# Nanobody mutations against a bacterial DUF309 protein

The target was a bacterial DUF309 domain-containing protein.

Target sequence: MPTGPESTKKCQDSPSGQLLLGIRQFNAAQWYECHETLELLWIPATGDLRNLYQGIIQLAIALHHWRNGNFSGAVSLLDGGVGYLRKLPQTCLWIDVEGLIRQAESVKEQLASLGRLGMAELDPDCIPKIVTVSV

Starting nanobody and first template, numbered sequentially: QVQLVESGGGMVQPGGSLRLSCAASGFHFSDYFMSWVRRAPGKGPEWVSAIDPGGSFTSYADSVEGRFTISRDNAKNTLYLQMNSLKPEDTALYYCARVSSAYRGGEKDYWGQGTQVTVSS

Modelled complex:
Amino acid sequence: MPTGPESTKKCQDSPSGQLLLGIRQFNAAQWYECHETLELLWIPATGDLRNLYQGIIQLAIALHHWRNGNFSGAVSLLDGGVGYLRKLPQTCLWIDVEGLIRQAESVKEQLASLGRLGMAELDPDCIPKIVTVSV
Amino acid sequence: QVQLVESGGGMVQPGGSLRLSCAASGFHFSDYFMSWVRRAPGKGPEWVSAIDPGGSFTSYADSVEGRFTISRDNAKNTLYLQMNSLKPEDTALYYCARVSSAYRGGEKDYWGQGTQVTVSS
């Protein structure tokens, strides 16, 4: 997909209003809605911003799968989302990316320990939240 | 087979309007984000607009915002672009695109053949 205005942003820039909406949706456990909001940012994006949006989208859909009892979907997209986020600096568009990665890895470790049959017992305090940081 | 067929292009004077259509087939149209992309003479492709599967959320390139409106009719498997206040710099071959998913593997973008829009006095 060719570039658009969103594709010229850099990680040092401020988040768009649409990204802030997606963050709010993610943190309210509205993970399917979060993915729809961020997909529109992802489509024209390139470089670091494309990786940021794709990483968050995959974590959102992973948590959506977890809530719906789809173990393999949850684990696969936790892996995928972390993979995209690892390409980024520790902070991007005011998001604490390093912190988000650590939370996602903790969820993945717990799901591996709980297994498919125990997945509903995931510690609710480990459910990831996107944290914004001061610039 | 995924097919995207654009229509509605033509010649128009500056300040004029055109409405582009894209007929989609070979896939579940209402499941996909859709986009318009244009390619001006001697330039690479430029993203113009995108719309979510349900049609309730849209985005636009800065160069067209306020002048162009993307919409879709999922019952007719058709994507639209209403272009108003056309300028010579809008002259391009306009493509309809089915956008790959950020989270489903193995998908790729699909493009139509394009419809020519020429804005000239």

All structures and effects on binding were computed from models of the complex, and none was measured.

## A102V

The A102V mutation in CDR3 sharply lowered computed binding. The binder's Ala102 had rested against target Trp42 and Ile57, with its backbone hydrogen-bonded to target Glu39, Gln54 and Gln58. The mutant could not be placed reliably on the target. Valine's branched side chain may have left the backbone too little room to approach these partners.

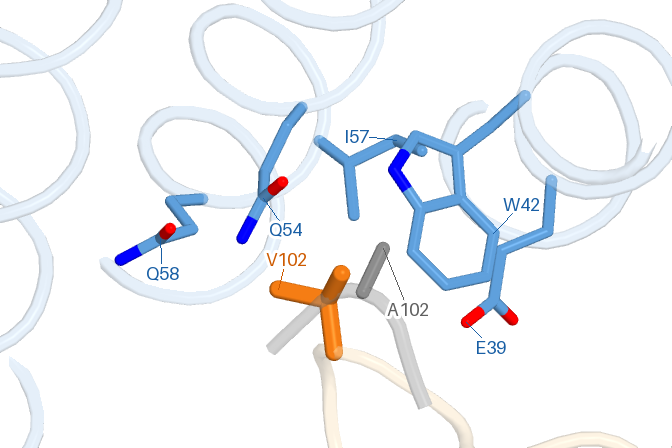
A102V, with the old side chain in gray, the new one in orange, and target Glu39, Trp42, Gln54, Ile57 and Gln58 in blue. Only one of the repeated predictions is pictured each time, with dashes for its possible hydrogen bonds; the description keeps to bonds found in a majority of the models.

## F33L

With F33L in CDR1, the nanobody was much less likely to bind, by the model. Its Phe33 had lain across Glu36, Glu39, Leu40 and Ile43 on a target helix, whereas the mutant had no dependable binding geometry. Leucine is also hydrophobic, so the breadth of the flat ring probably mattered.

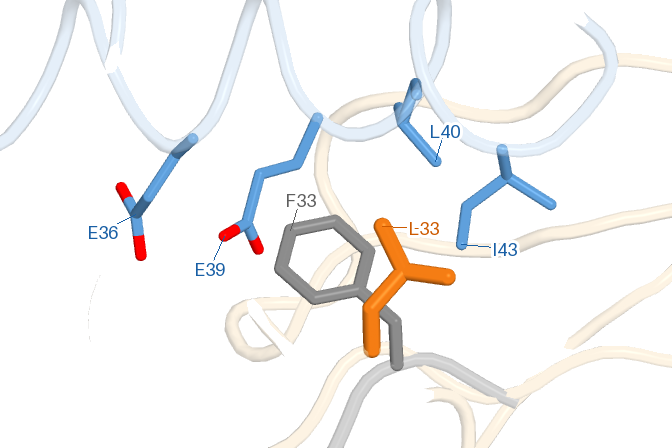
F33L beside target Glu36, Glu39, Leu40 and Ile43.

## S100I

Computed binding fell steeply with S100I in CDR3. The binder's Ser100 had only grazed target Glu39 and Trp42, yet isoleucine left the structure of the complex uncertain. Such light contacts did not explain the loss, although a larger side chain might have crowded the site or reshaped the loop.

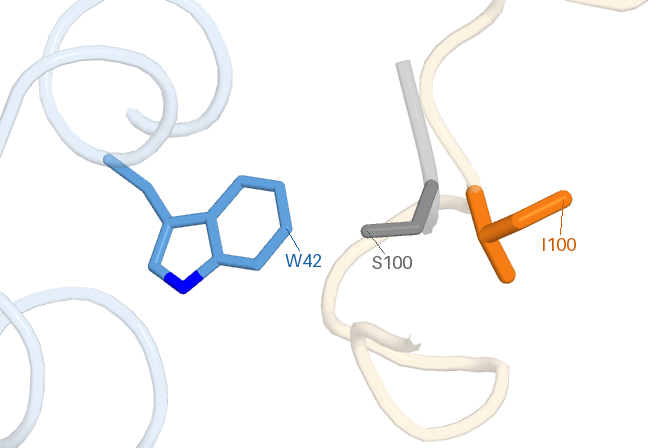
S100I near target Trp42.

## D109P

The CDR3 mutant D109P was less likely to bind, according to the model. Asp109 had formed a hydrogen bond to the backbone of target Met1, and no trustworthy arrangement emerged for the mutant. Proline's side chain cannot make that bond, and its ring may also have constrained the base of the loop.

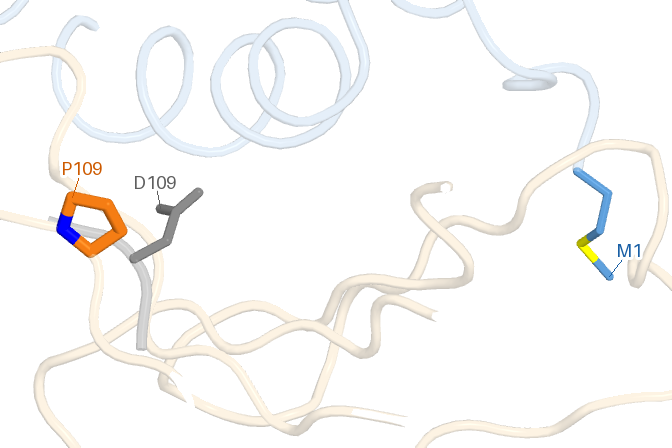
D109P next to target Met1.

## A102L

A102L in CDR3 caused a large drop in computed binding. Where alanine had nestled against target Trp42 and Ile57, leucine gave no convincing complex. As with valine, extra hydrophobic bulk seemed incompatible with the backbone's close approach to the target.

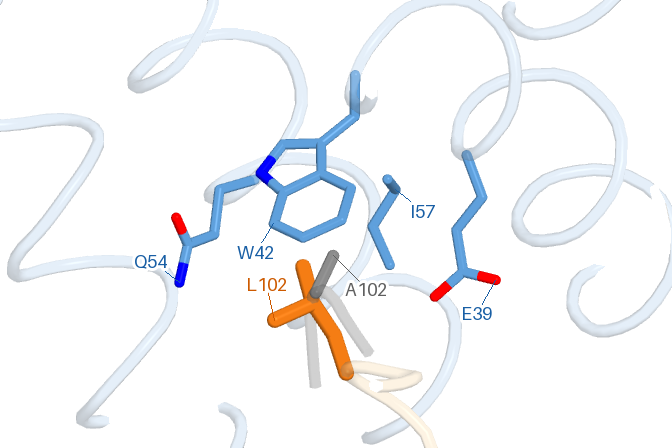
A102L among target Glu39, Trp42, Gln54 and Ile57.

## F57L

F57L in CDR2 raised computed binding greatly, and this mutant became the template. The binder's Phe57 had leaned on target Leu40, while Leu57 lay against target Glu36, one helical turn away. The smaller, nonplanar side chain may have fitted this surface more easily, since even glutamate offers nonpolar carbons along its stem.

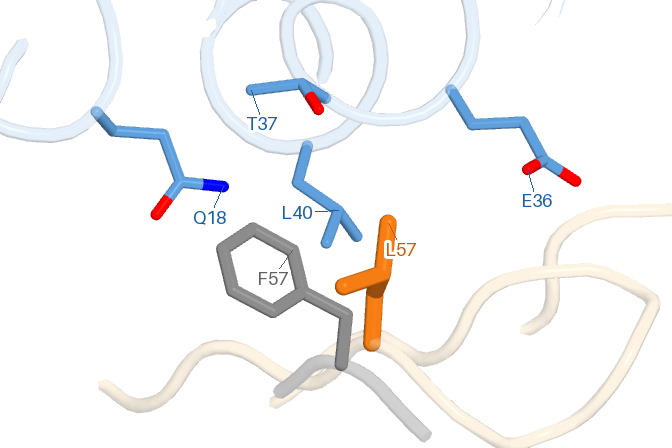
F57L with target Gln18, Glu36, Thr37 and Leu40.

## V99S

By the model, V99S in CDR3 made the new template far less likely to bind. Val99 had made nonpolar contact with target Met1 and Ile43, and the mutant's position on the target was uncertain. Small, polar serine was presumably a poor partner for those hydrophobic side chains.

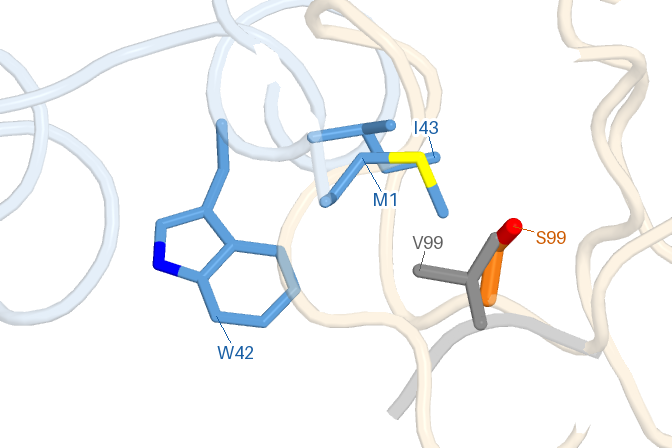
V99S, overlaid on the earlier design's pose, with target Met1, Trp42 and Ile43.

## Y103Q

Computed binding went down with Y103Q in CDR3. In the template, Tyr103 touched target His35, Ile57, Ile61 and Leu77. Gln103 retained contact with Ile61 and formed hydrogen bonds to His35 and, through its backbone, to target Gln58. These bonds apparently did not repay the loss of hydrophobic contact with Ile57 and Leu77.

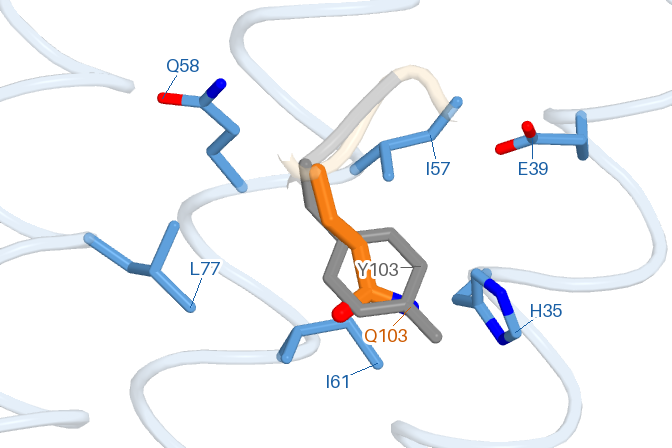
Y103Q with target His35, Glu39, Ile57, Gln58, Ile61 and Leu77.

## Y103L

Y103L left computed binding about level, and the template kept its tyrosine. Leu103 still met target His35, Ile57 and Ile61 but no longer reached Leu77, while the binder's Asp109 gained packing against target Met1. Set beside the glutamine mutant, this suggested that the site needed nonpolar surface more than an aromatic ring or a hydroxyl.

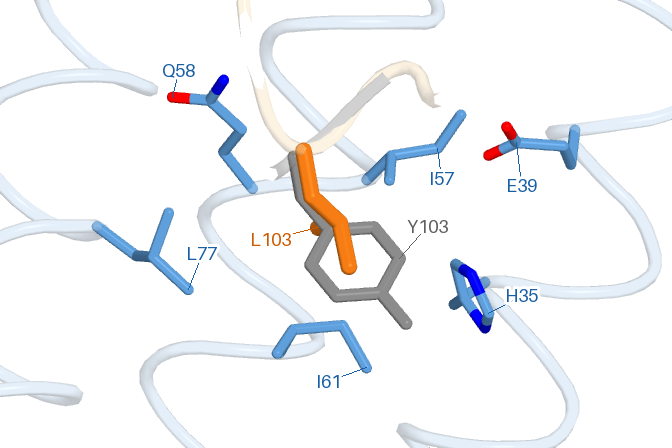
Y103L with target His35, Glu39, Ile57, Gln58, Ile61 and Leu77.

## A102Y

The model rated the CDR3 mutant A102Y much less likely to bind. Alanine's fit against target Trp42 and Ile57, with its backbone hydrogen bonds, gave way to an unreliable prediction of the complex. Valine, leucine and tyrosine differ in shape but all exceed alanine in size, making lack of space the simplest explanation.

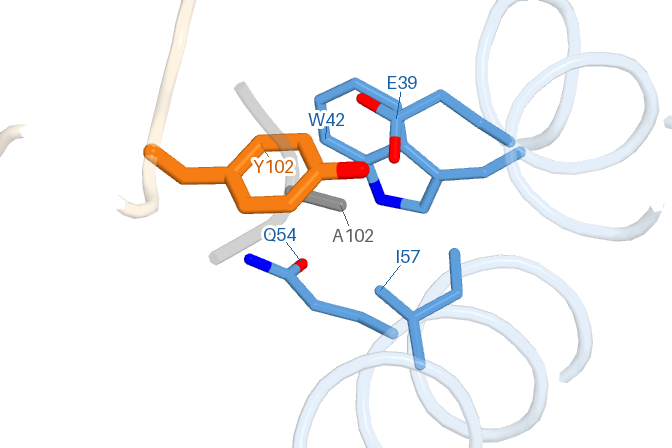
A102Y, overlaid on the earlier design's pose, with target Glu39, Trp42, Gln54 and Ile57.

## H28T

With H28T in CDR1, computed binding went up, and the mutation joined F57L in the template. Neither histidine nor threonine made persistent contact with the target, so the contacts did not account for the gain. An indirect effect on the loop's shape was possible.

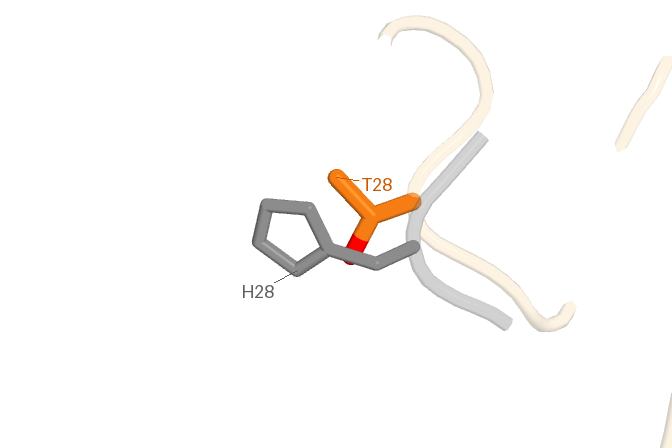
H28T, with no target residue near enough to be drawn.

## D52N

D52N in CDR2 made the nanobody more likely to bind, by the model, and was added to the template. Asp52 had held a negative charge close to that of target Glu36. Asn52 instead rested against this glutamate and hydrogen-bonded to it, and the binder's Trp47 picked up contact with target Gly4. The neutral amide probably replaced repulsion with attraction at almost no change in size.

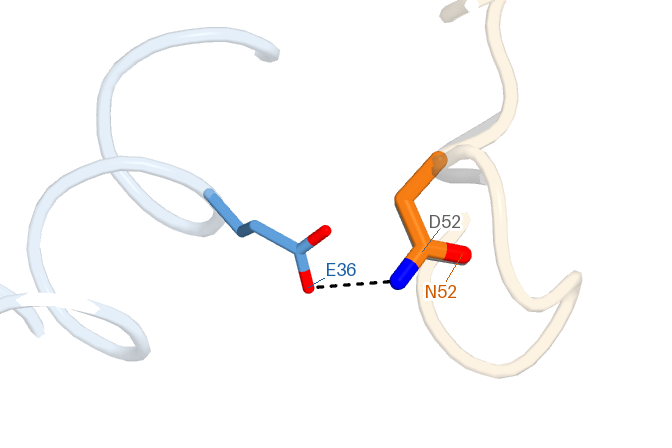
D52N facing target Glu36.

## S59Y

The CDR2 mutant S59Y was about as likely to bind as the template, in the model, and was not carried forward. Ser59 had only brushed target Leu40, whereas Tyr59 spread over target Leu40, Leu41 and Pro44. The broader contact brought no evident benefit, perhaps because accommodating the ring had its own cost.

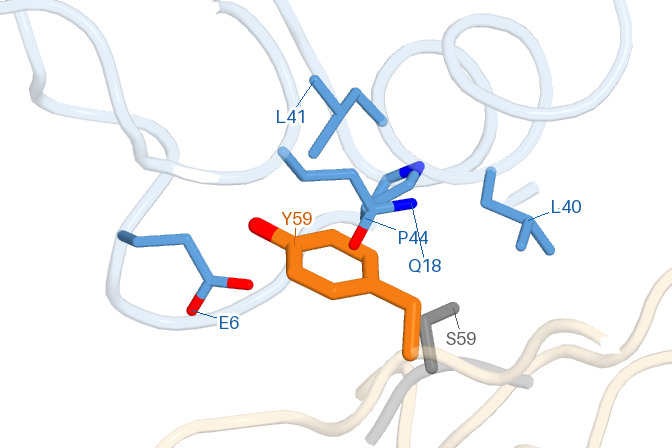
S59Y with target Glu6, Gln18, Leu40, Leu41 and Pro44.

## N52Y

N52Y in CDR2 sent computed binding far down. Like asparagine, tyrosine touched target Glu36 and hydrogen-bonded to it. Elsewhere, the binder's Ala50 gained contact with target Ile43, but its Phe33, Ser35 and Pro45 parted from target Glu36, Met1 and Pro2, respectively. The bulky ring may have kept its local bond by shifting the rest of the interface.

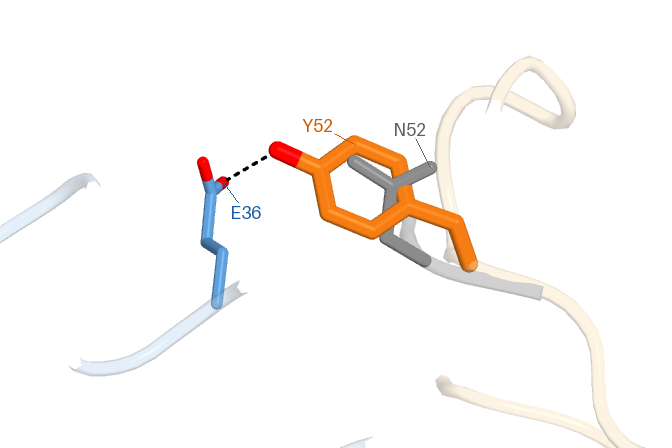
N52Y facing target Glu36.

## I51F

I51F in CDR2 left the nanobody far less likely to bind, by the model. Both side chains made only glancing contact with target Leu40. In the binder's framework, however, Trp47 lost touch with target Met1 and Gly4, while Trp111 gained contact with Met1. Position 51 usually points into the antibody fold, so the larger ring may have disturbed the binding surface from beneath.

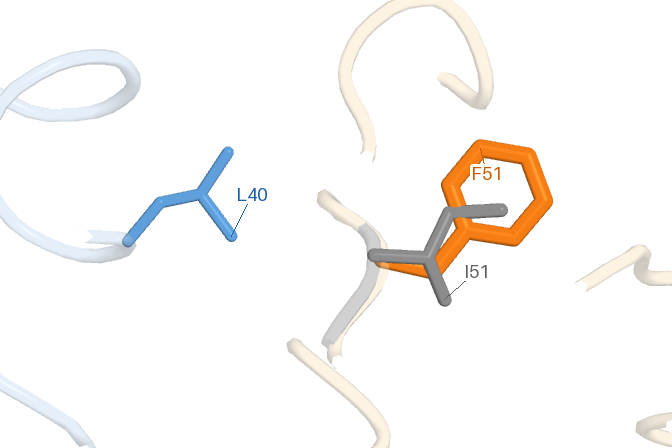
I51F near target Leu40.

## The final design and what the target favored

The best design carried H28T, D52N and F57L, and its computed binding was far above that of the starting nanobody. Its interface was predicted with confidence.

Final sequence: QVQLVESGGGMVQPGGSLRLSCAASGFTFSDYFMSWVRRAPGKGPEWVSAINPGGSLTSYADSVEGRFTISRDNAKNTLYLQMNSLKPEDTALYYCARVSSAYRGGEKDYWGQGTQVTVSS

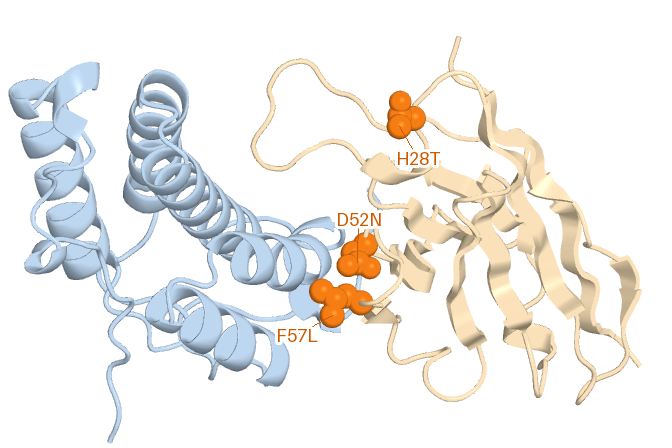
The final complex, with the target in pale blue, the binder in pale orange, and the side chains changed by H28T, D52N and F57L as orange spheres.

The predictions favored a binder that engaged both the target's helices and its N-terminal segment. In CDR3, they called for a small alanine at 102, with its backbone bonded to target Glu39, Gln54 and Gln58. They also favored hydrophobic valine at 99, against target Met1 and Ile43, and ample nonpolar surface at 103, where tyrosine and leucine served about equally.

Around target Glu36, the preferred binder residues were aromatic phenylalanine at 33, a compact, neutral hydrogen-bond donor at 52, and leucine over phenylalanine at 57. Away from the interface, threonine outperformed histidine at 28. The target's N-terminal segment was held by the binder's Asp109 together with Ser35, Val37, Pro45, Trp47 and Trp111, although only Asp109 was varied among these.

The predictions argued against added bulk at binder positions 51, 52, 100 and 102, serine at 99, glutamine at 103, proline at 109, and a negative charge beside target Glu36. They favored side chains that matched the available space and chemistry, as an extra contact or hydrogen bond alone did not ensure higher computed binding.